# Tuning a minibinder against MoaE

The target is the molybdopterin biosynthesis protein MoaE from Saccharomycetales, possibly a single domain of it: MCDNYWEDPQLAQDESIKIFLTTKELDLAEGVKFVKTPKAGAVISFCGTTRDVFEGKQVSDLGYESHHRLALKTLGKIVQECKTKFENSGKDEKIHRVYVGHRLGKVPIMEDSIIVCLSSTHRQEGWNAGIWLLDTIKERVEIWKTERYIDGGFSWKENDNANVTDRV

The starting design is a 75-residue minibinder: QERFDRKKFMRFIDSLAEDIANGKEIDEDEELEAYFAAMPGSDEYFKKNPKLKKELKKQFEEELEKKIEEFEKKR

The predicted pose of the binder on its target:
């Protein structure tokens, strides 16, 4: 079985939320389009991208693995908590639609490992929610990252396993 | 400071216990193996720490049973 796309069927029933894992390249425009709604005056978006340096070493790519079912469940709980948390006591300030896509497998330099988009009535709750959402995803979700480094010449393999193993 | 994240592991057990208490058909051994398999370098890590893997499996079995009972009381 060679799946390249995963989502929780129960979460997919909520038309205001889209949460998925994929081995394919993420598309920011899809996320922005998904979250637009007549009730929202702001769209906030974030792309987590692979940088070329980590702790003084040149990075070739990042690898992501997950417990797919748990990661999707956890993402769903986080998104629902986000909507509740930022449904504040102000008049009609709230978060409307949320899109979270996480890429699995190899993510080259400059490509996106995660795209988060949300729409909000006004910009301030959108920014606050976006920050909280990203921090909370990074802390809780069952997605693990490996960093692969470039060695001089073609010998990058020697660094991968030692660094990854020591961090587990 | 490169230690197994026990806090995340306990959250995994909580999440699994909730699913089981809610009547989902879950193969507990498969879920644990999938959790370890998703962790980068887990095979090498447990080769260096064989007692830890055994301890974690025992903790998983004990804590899962306890948390399932806790969730069932809340219903």
């Amino acid at each position: 079985m060679c799946d390249n796309y995963w989502e929780d069927p129960q979460l997919a029933q909520d038309e205001s939320i889209k949460i998925f894992l994929t081995t394919k390249e993420l598309d920011l425009a899809e996320g922005v389009k998904f979250v637009k709604t007549p009730k929202a005056g702001a769209v906030i978006s974030f792309c987590g991208t692979t940088r070329d340096v980590f702790e003084g070493k040149q990075v070739s790519d990042l690898g992501y693995e997950s417990h797919h079912r748990l990661a999707l469940k956890t993402l769903g709980k986080i998104v629902q908590e986000c909507k509740t948390k930022f449904e504040n006591s102000g008049k009609d300030e709230k978060i409307h639609r949320v899109y979270v896509g996480h890429r699995l497998g190899k993510v080259p330099i400059m490509e996106d490992s995660i795209i988060v988009c949300l729409s909000s009535t006004h910009r301030q709750e959108g920014w606050n929610a976006g920050i909280w959402l990203l921090d909370t995803i990074k802390e809780r979700v069952e997605i693990w990252k490996t960093e692969r480094y470039i060695d001089g010449g073609f010998s990058w393999k020697e660094n991968d396993n030692a660094n990854v193993t020591d961090r587990v | 400071q490169e230690r197994f994240d026990r806090k995340k592991f306990m959250r995994f057990i909580d999440s699994l216990a909730e699913d089981i208490a809610n009547g989902k058909e879950i193969d507990e051994d498969e879920e644990l193996e999938a959790y370890f398999a998703a962790m980068p370098g887990s095979d090498e890590y447990f080769k260096k720490n064989p007692k830890l893997k055994k301890e974690l499996k025992k903790q998983f079995e004990e804590e899962l049973e306890k948390k399932i009972e806790e969730f069932e009381k809340k219903r």

The site has a nonpolar patch around target L70 and W144, bordered by S66, H67 and T146, and a positively charged helical face carrying R69, K73 and K77. Binder F12, Y35, A38, M39 and P40 cover the patch, while binder E18, D19 and E31 pair with the positive charges. Binder K8 and R11 hydrogen-bond to the target backbone at V141 and E139, respectively.

All structures and effects on binding here are computed predictions, not measurements.

## Trial 1

The changes are E2D+D19N+E31L. Binder E2 has no steady target contact, D19 forms salt bridges with target R69 and K73, and E31 engages target H67 and R69. Predicted affinity for the variant falls sharply, and the binder cannot be placed reliably. Losing acids opposite the basic face is a likely cause, though no change is isolated.

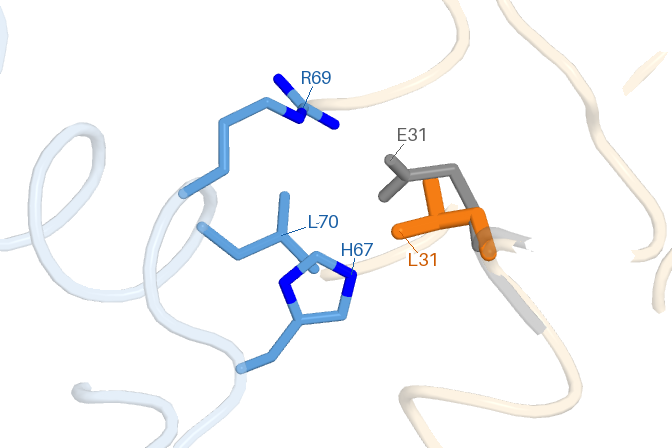
E31L laid onto the earlier pose, with the old side chain gray, the new one orange, and target H67, R69 and L70 blue. The close-ups each come from a single predicted structure, whose polar contacts are dashed; only those that persist from model to model count as bonds in the text.

## Trial 2

R3N alters a binder loop residue with no lasting target contact. If you make this change, predicted binding stays about level. N3 also finds no partner, which probably explains the indifference. The starting design remains the running best.

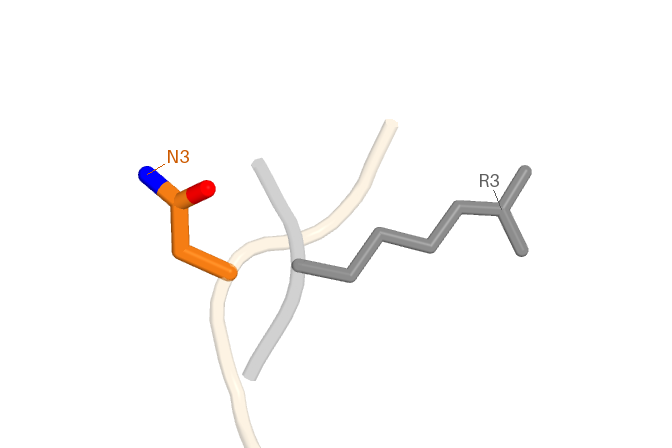
R3N, with no target residue near enough to draw.

## Trial 3

Next is E18Y+M39Y+P40W. Binder E18 pairs with target K73 and K77, while loop residues M39 and P40 rest against target W144, with P40 also reaching T146. Introduced together, the changes give a severely compromised predicted affinity. No dependable pose emerges, perhaps because the salt bridges are lost or the large rings crowd the patch.

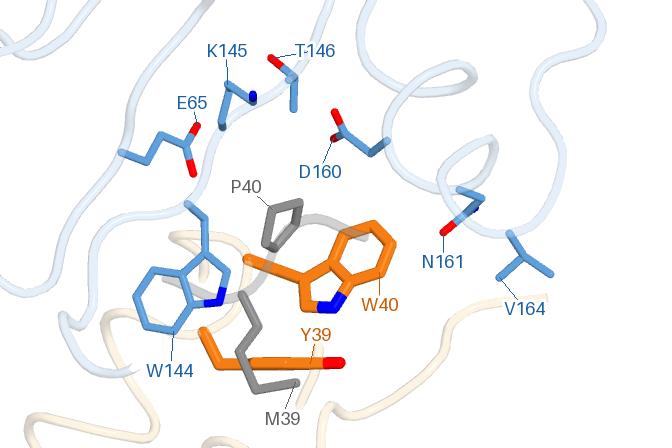
P40W and M39Y near target W144, K145 and T146.

## Trial 4

R6Y+M39I alters a helix 1 residue without steady contacts and the methionine against target W144. Predicted affinity stays about the same. The pose shifts, but I39 still meets W144 and Y6 gains no partner, suggesting that isoleucine can supply the same nonpolar contact. Neither change is kept.

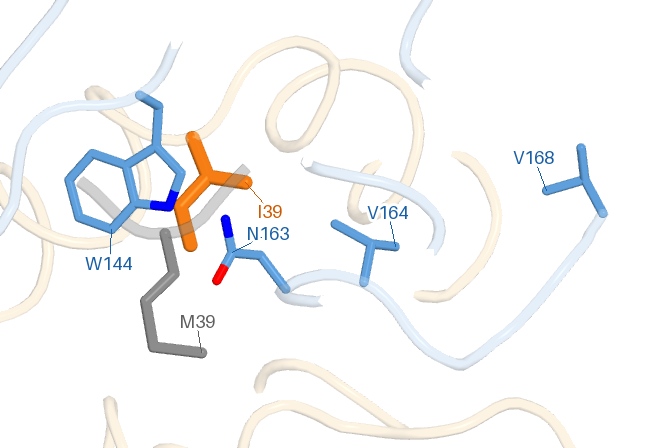
M39I with target W144, N163, V164 and V168.

## Trial 5

Q1N+S42L+Y45L alters the binder's first residue and two in helix 3, none in steady contact with the target. With these changes, predicted binding goes up, and the variant becomes the running best. The new residues do not engage the target either, but binder D5 now touches target E158 and P40 gains a backbone hydrogen bond to target W156. The benefit may be indirect, perhaps through how helix 3 seats the preceding loop, and cannot be assigned to one change.

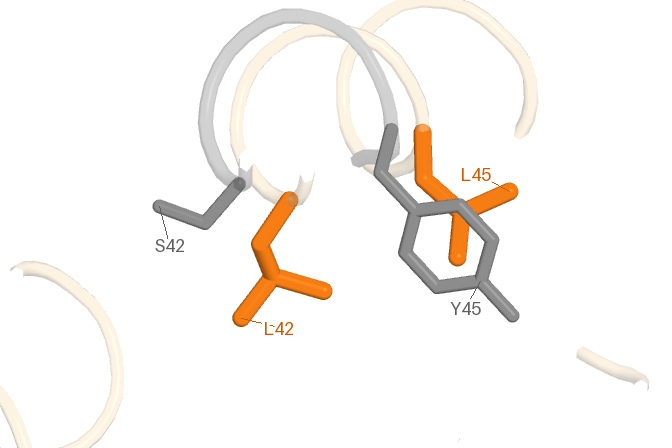
Y45L and S42L, with the old binder laid onto the new pose and no target residue close enough to draw.

## Trial 6

The changes are R3E+K24R+E31R. Binder R3 now lies against target W156, K24 sits near the like-charged target R69, and E31 pairs with that arginine and hydrogen-bonds to target H67. Together they give a much weaker modelled affinity, with no trustworthy placement. Repulsion between binder R31 and target R69 is a plausible contributor.

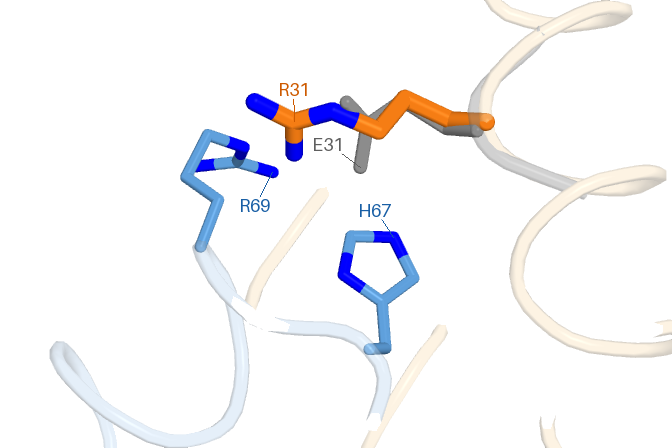
E31R laid onto the earlier pose, beside target H67 and R69.

## Trial 7

E31D shortens the helix 2 acid that engages target H67 and R69. Predicted affinity goes up, and D31 is carried forward. It keeps the hydrogen bond and salt bridge and adds a backbone hydrogen bond to H67. Binder I26 now leans on target R69 and binder K24 is no longer close to it, although D5 loses target E158. The shorter acid probably lets this part of the binder sit more snugly.

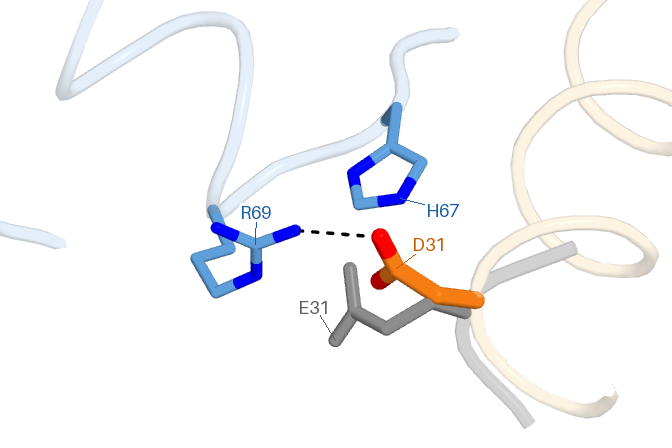
E31D beside target H67 and R69.

## Trial 8

A38E replaces a helix 2 alanine nestled against target S66 and W144. If you make this change, predicted binding drops steeply. The binder has no reliable pose, probably because a space suited to a methyl group cannot take a long, charged side chain.

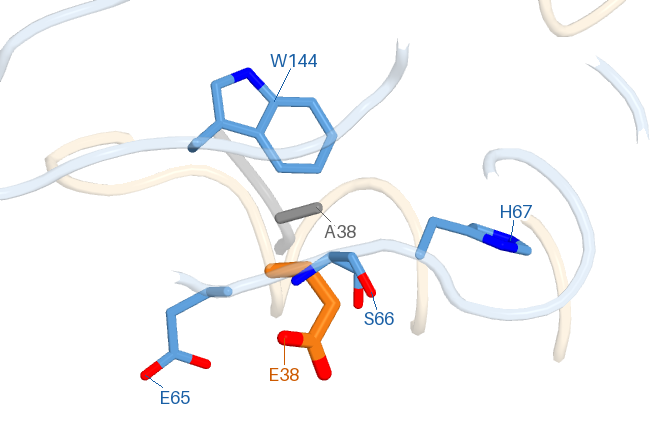
A38E among target E65, S66, H67 and W144.

## Trial 9

R3N is tried on the running best, where R3 grazes target N163 and V164. It gives a predicted affinity that is essentially conserved. N3 holds no steady contact, so those glancing contacts seem to matter little. The change is not kept.

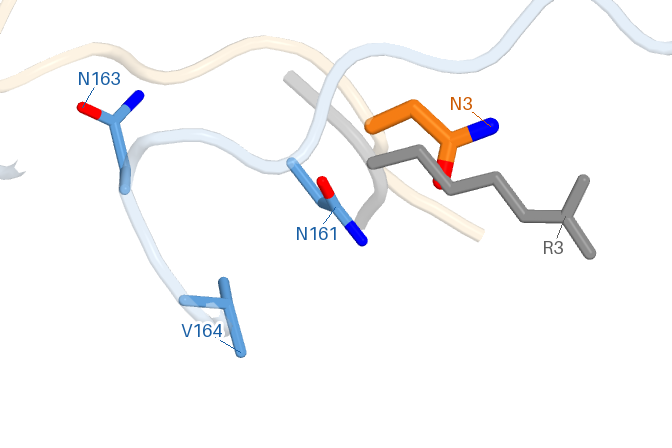
R3N near target N161, N163 and V164.

## Trial 10

I26Q+M39F+P40T alters three binder loop residues: I26 against target R69, M39 against target W144, and P40 against W144 and T146. Predicted affinity falls far below the running best, and the pose becomes uncertain. Losing proline's rigidity or isoleucine's nonpolar surface could be responsible, as could the added ring.

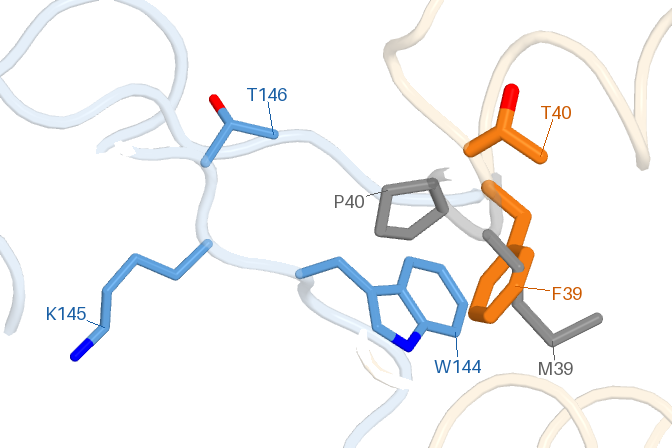
P40T and M39F beside target W144, K145 and T146.

## Trial 11

A34E alters a helix 2 residue that only brushes target H67. With this change, modelled binding hardly moves. E34 lies more fully against H67, so this position appears to have room that position 38 lacks. A34 stays in the running best.

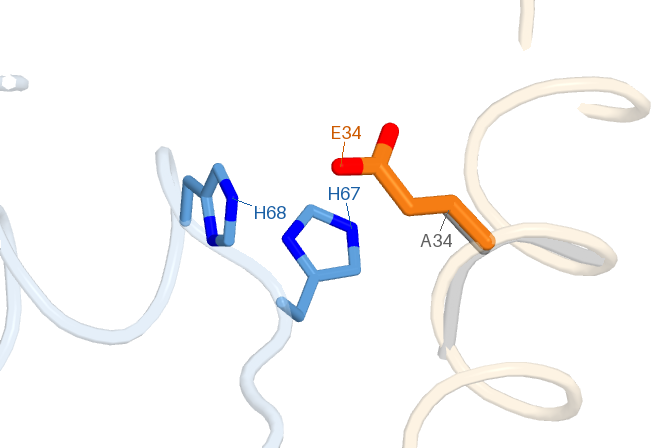
A34E beside target H67 and H68.

## Trial 12

In R3N+M39I, the old arginine skims target N163 and V164 and the methionine contacts target W144. Introduced into the binder, the pair gives an improved predicted affinity, and both are carried forward. N3 makes a backbone hydrogen bond to W144, while I39 keeps the contact with that residue. R3N alone is neutral on this same design, and M39I is neutral alongside R6Y in trial 4, so the two may work together around the tryptophan.

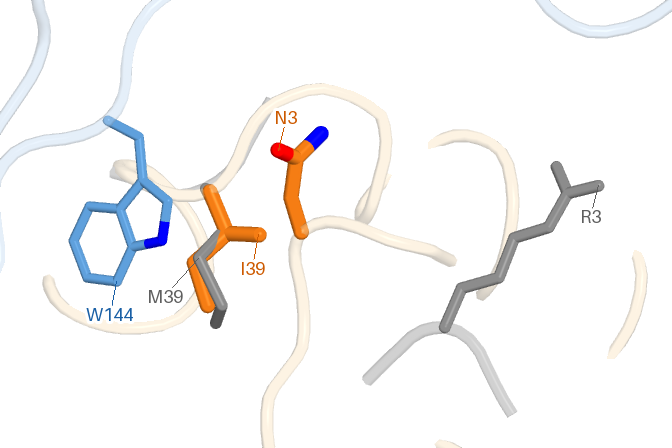
R3N and M39I around target W144, with the old binder laid onto the new pose.

## Trial 13

The changes are N3R+Y35F+P40A. All three old residues contact target W144, and binder Y35 also touches target H67 and L70. Predicted affinity goes down sharply, leaving no credible pose. A looser loop, the missing tyrosine hydroxyl or loss of the N3 hydrogen bond could each contribute.

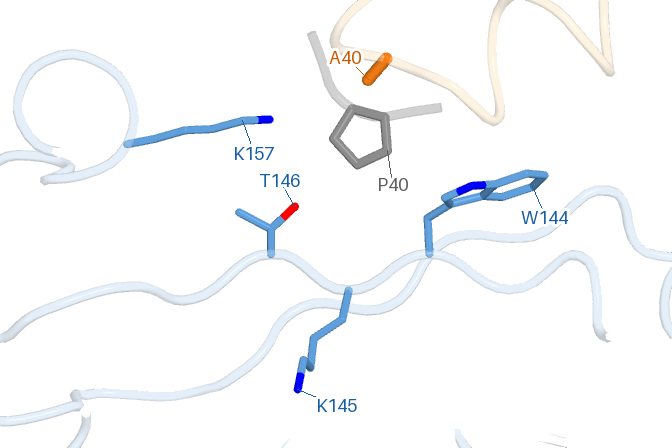
P40A laid onto the earlier pose, near target W144, K145, T146 and K157.

## Trial 14

Next is E18R+A34F+A38V. Binder E18 pairs with target K73 and K77, A34 lightly meets target H67, and A38 sits against target S66 and W144. If you make these changes, predicted binding falls a long way, and placement is unreliable. Charge reversal opposite the lysines and crowding at position 38 are both likely suspects.

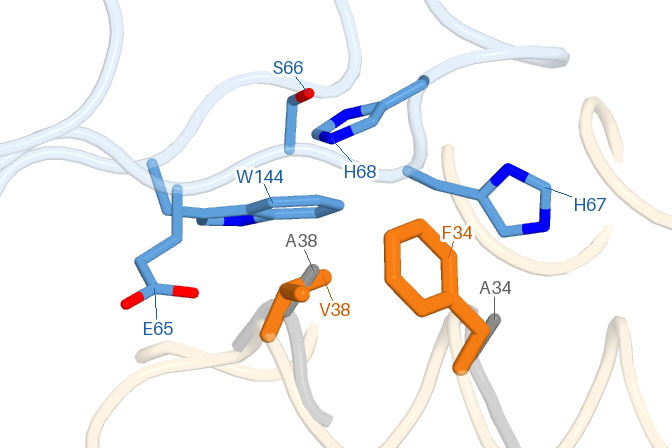
A38V and A34F laid onto the earlier pose, near target S66, H67 and W144.

## Trial 15

L16I+D31E alters a helix 1 leucine that just reaches target R69 and the aspartate bonded to target H67 and R69. The pair gives a reduced predicted affinity. I16 contacts target L70, and E31 keeps the aspartate's bonds. Binder K8 gains target W144, and R11 hydrogen-bonds to the backbone of target E139. However, binder Y35 loses target H67 and L70, I26 leaves target R69, and binder K24 again approaches that positive charge. These costs seem to outweigh the gains.

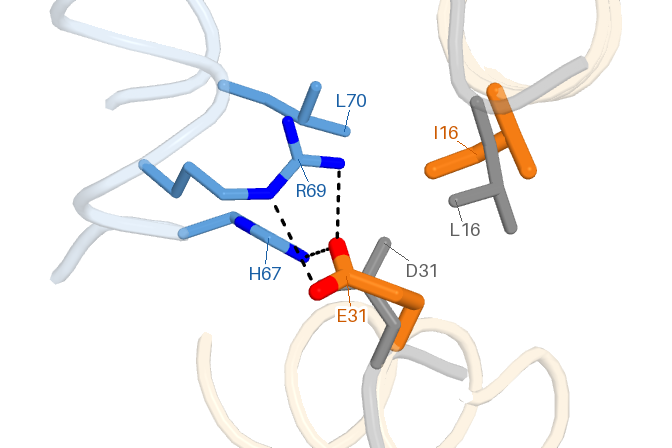
D31E and L16I with target H67, R69 and L70.

## Trial 16

K8Y+F12D+E18P falls entirely in helix 1. Binder K8 contacts target R140 and the V141 backbone, F12 covers target L70, and E18 pairs with target K73 and K77. Predicted affinity drops greatly, with no convincing pose. Each change is plausibly harmful: tyrosine removes the lysine's amine, aspartate puts charge against a leucine, and proline removes the salt bridges while straining the helix.

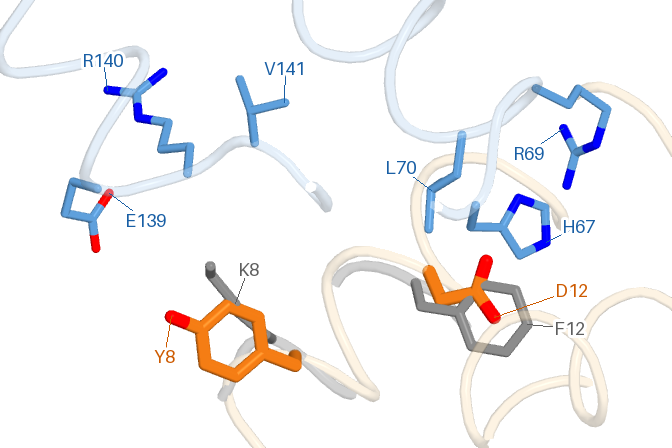
K8Y and F12D laid onto the earlier pose, near target L70, R140 and V141.

## Trial 17

D31E alone lengthens the acid facing target H67 and R69. With this change, predicted binding goes down steeply. E31 makes the same kinds of bonds, but binder I26 loses target R69 and binder K24 moves near it. This mirrors trial 7 and suggests that the acid's length sets how the neighbouring loop sits. The smaller loss in trial 15 hints that L16I partly compensates.

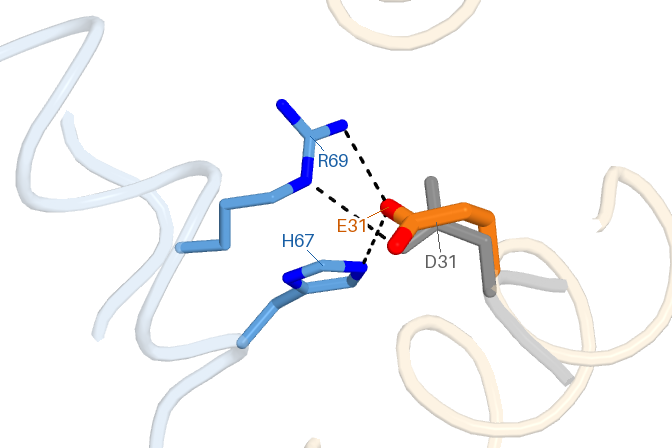
D31E beside target H67 and R69.

## The final design

The overall best is the design from trial 12, carrying Q1N+R3N+E31D+M39I+S42L+Y45L. Its predicted binding is far better than the starting design's, and its interface is modelled with confidence.

Final sequence: NENFDRKKFMRFIDSLAEDIANGKEIDEDEDLEAYFAAIPGLDELFKKNPKLKKELKKQFEEELEKKIEEFEKKR

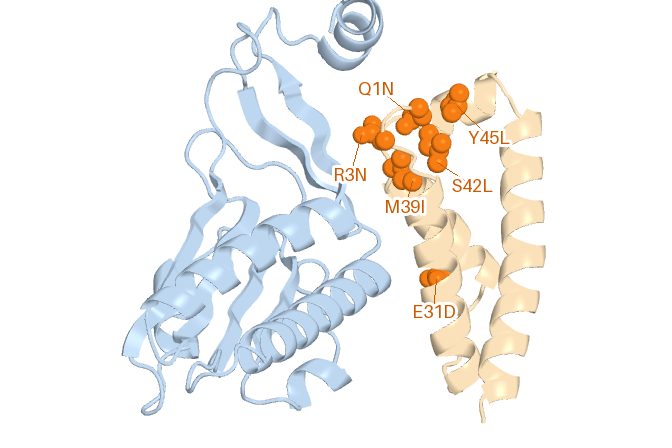
The final complex, with the target pale blue, the binder pale orange and the side chains that differ from the start as orange spheres.

## What this target wants

The predictions favor acids opposite target R69, K73 and K77, at binder positions 18, 19 and 31, with binder S15 also hydrogen-bonding to K73. The clearest preference is aspartate over glutamate at 31, which goes with nonpolar binder I26 resting on R69 and binder K24 staying clear.

Over target L70 and W144, the favored design has aromatic F12 and Y35, a small A38, an aliphatic I39 and proline at 40. Binder N3 and K8 add backbone hydrogen bonds with target W144 and V141, respectively. Positions outside the interface can help too.

The predictions argue most directly against glutamate at 38 or 31. On the less specific evidence of combined changes, they also disfavor removing or reversing the interface acids, placing charge at 12, putting large rings at 39 and 40, and replacing P40.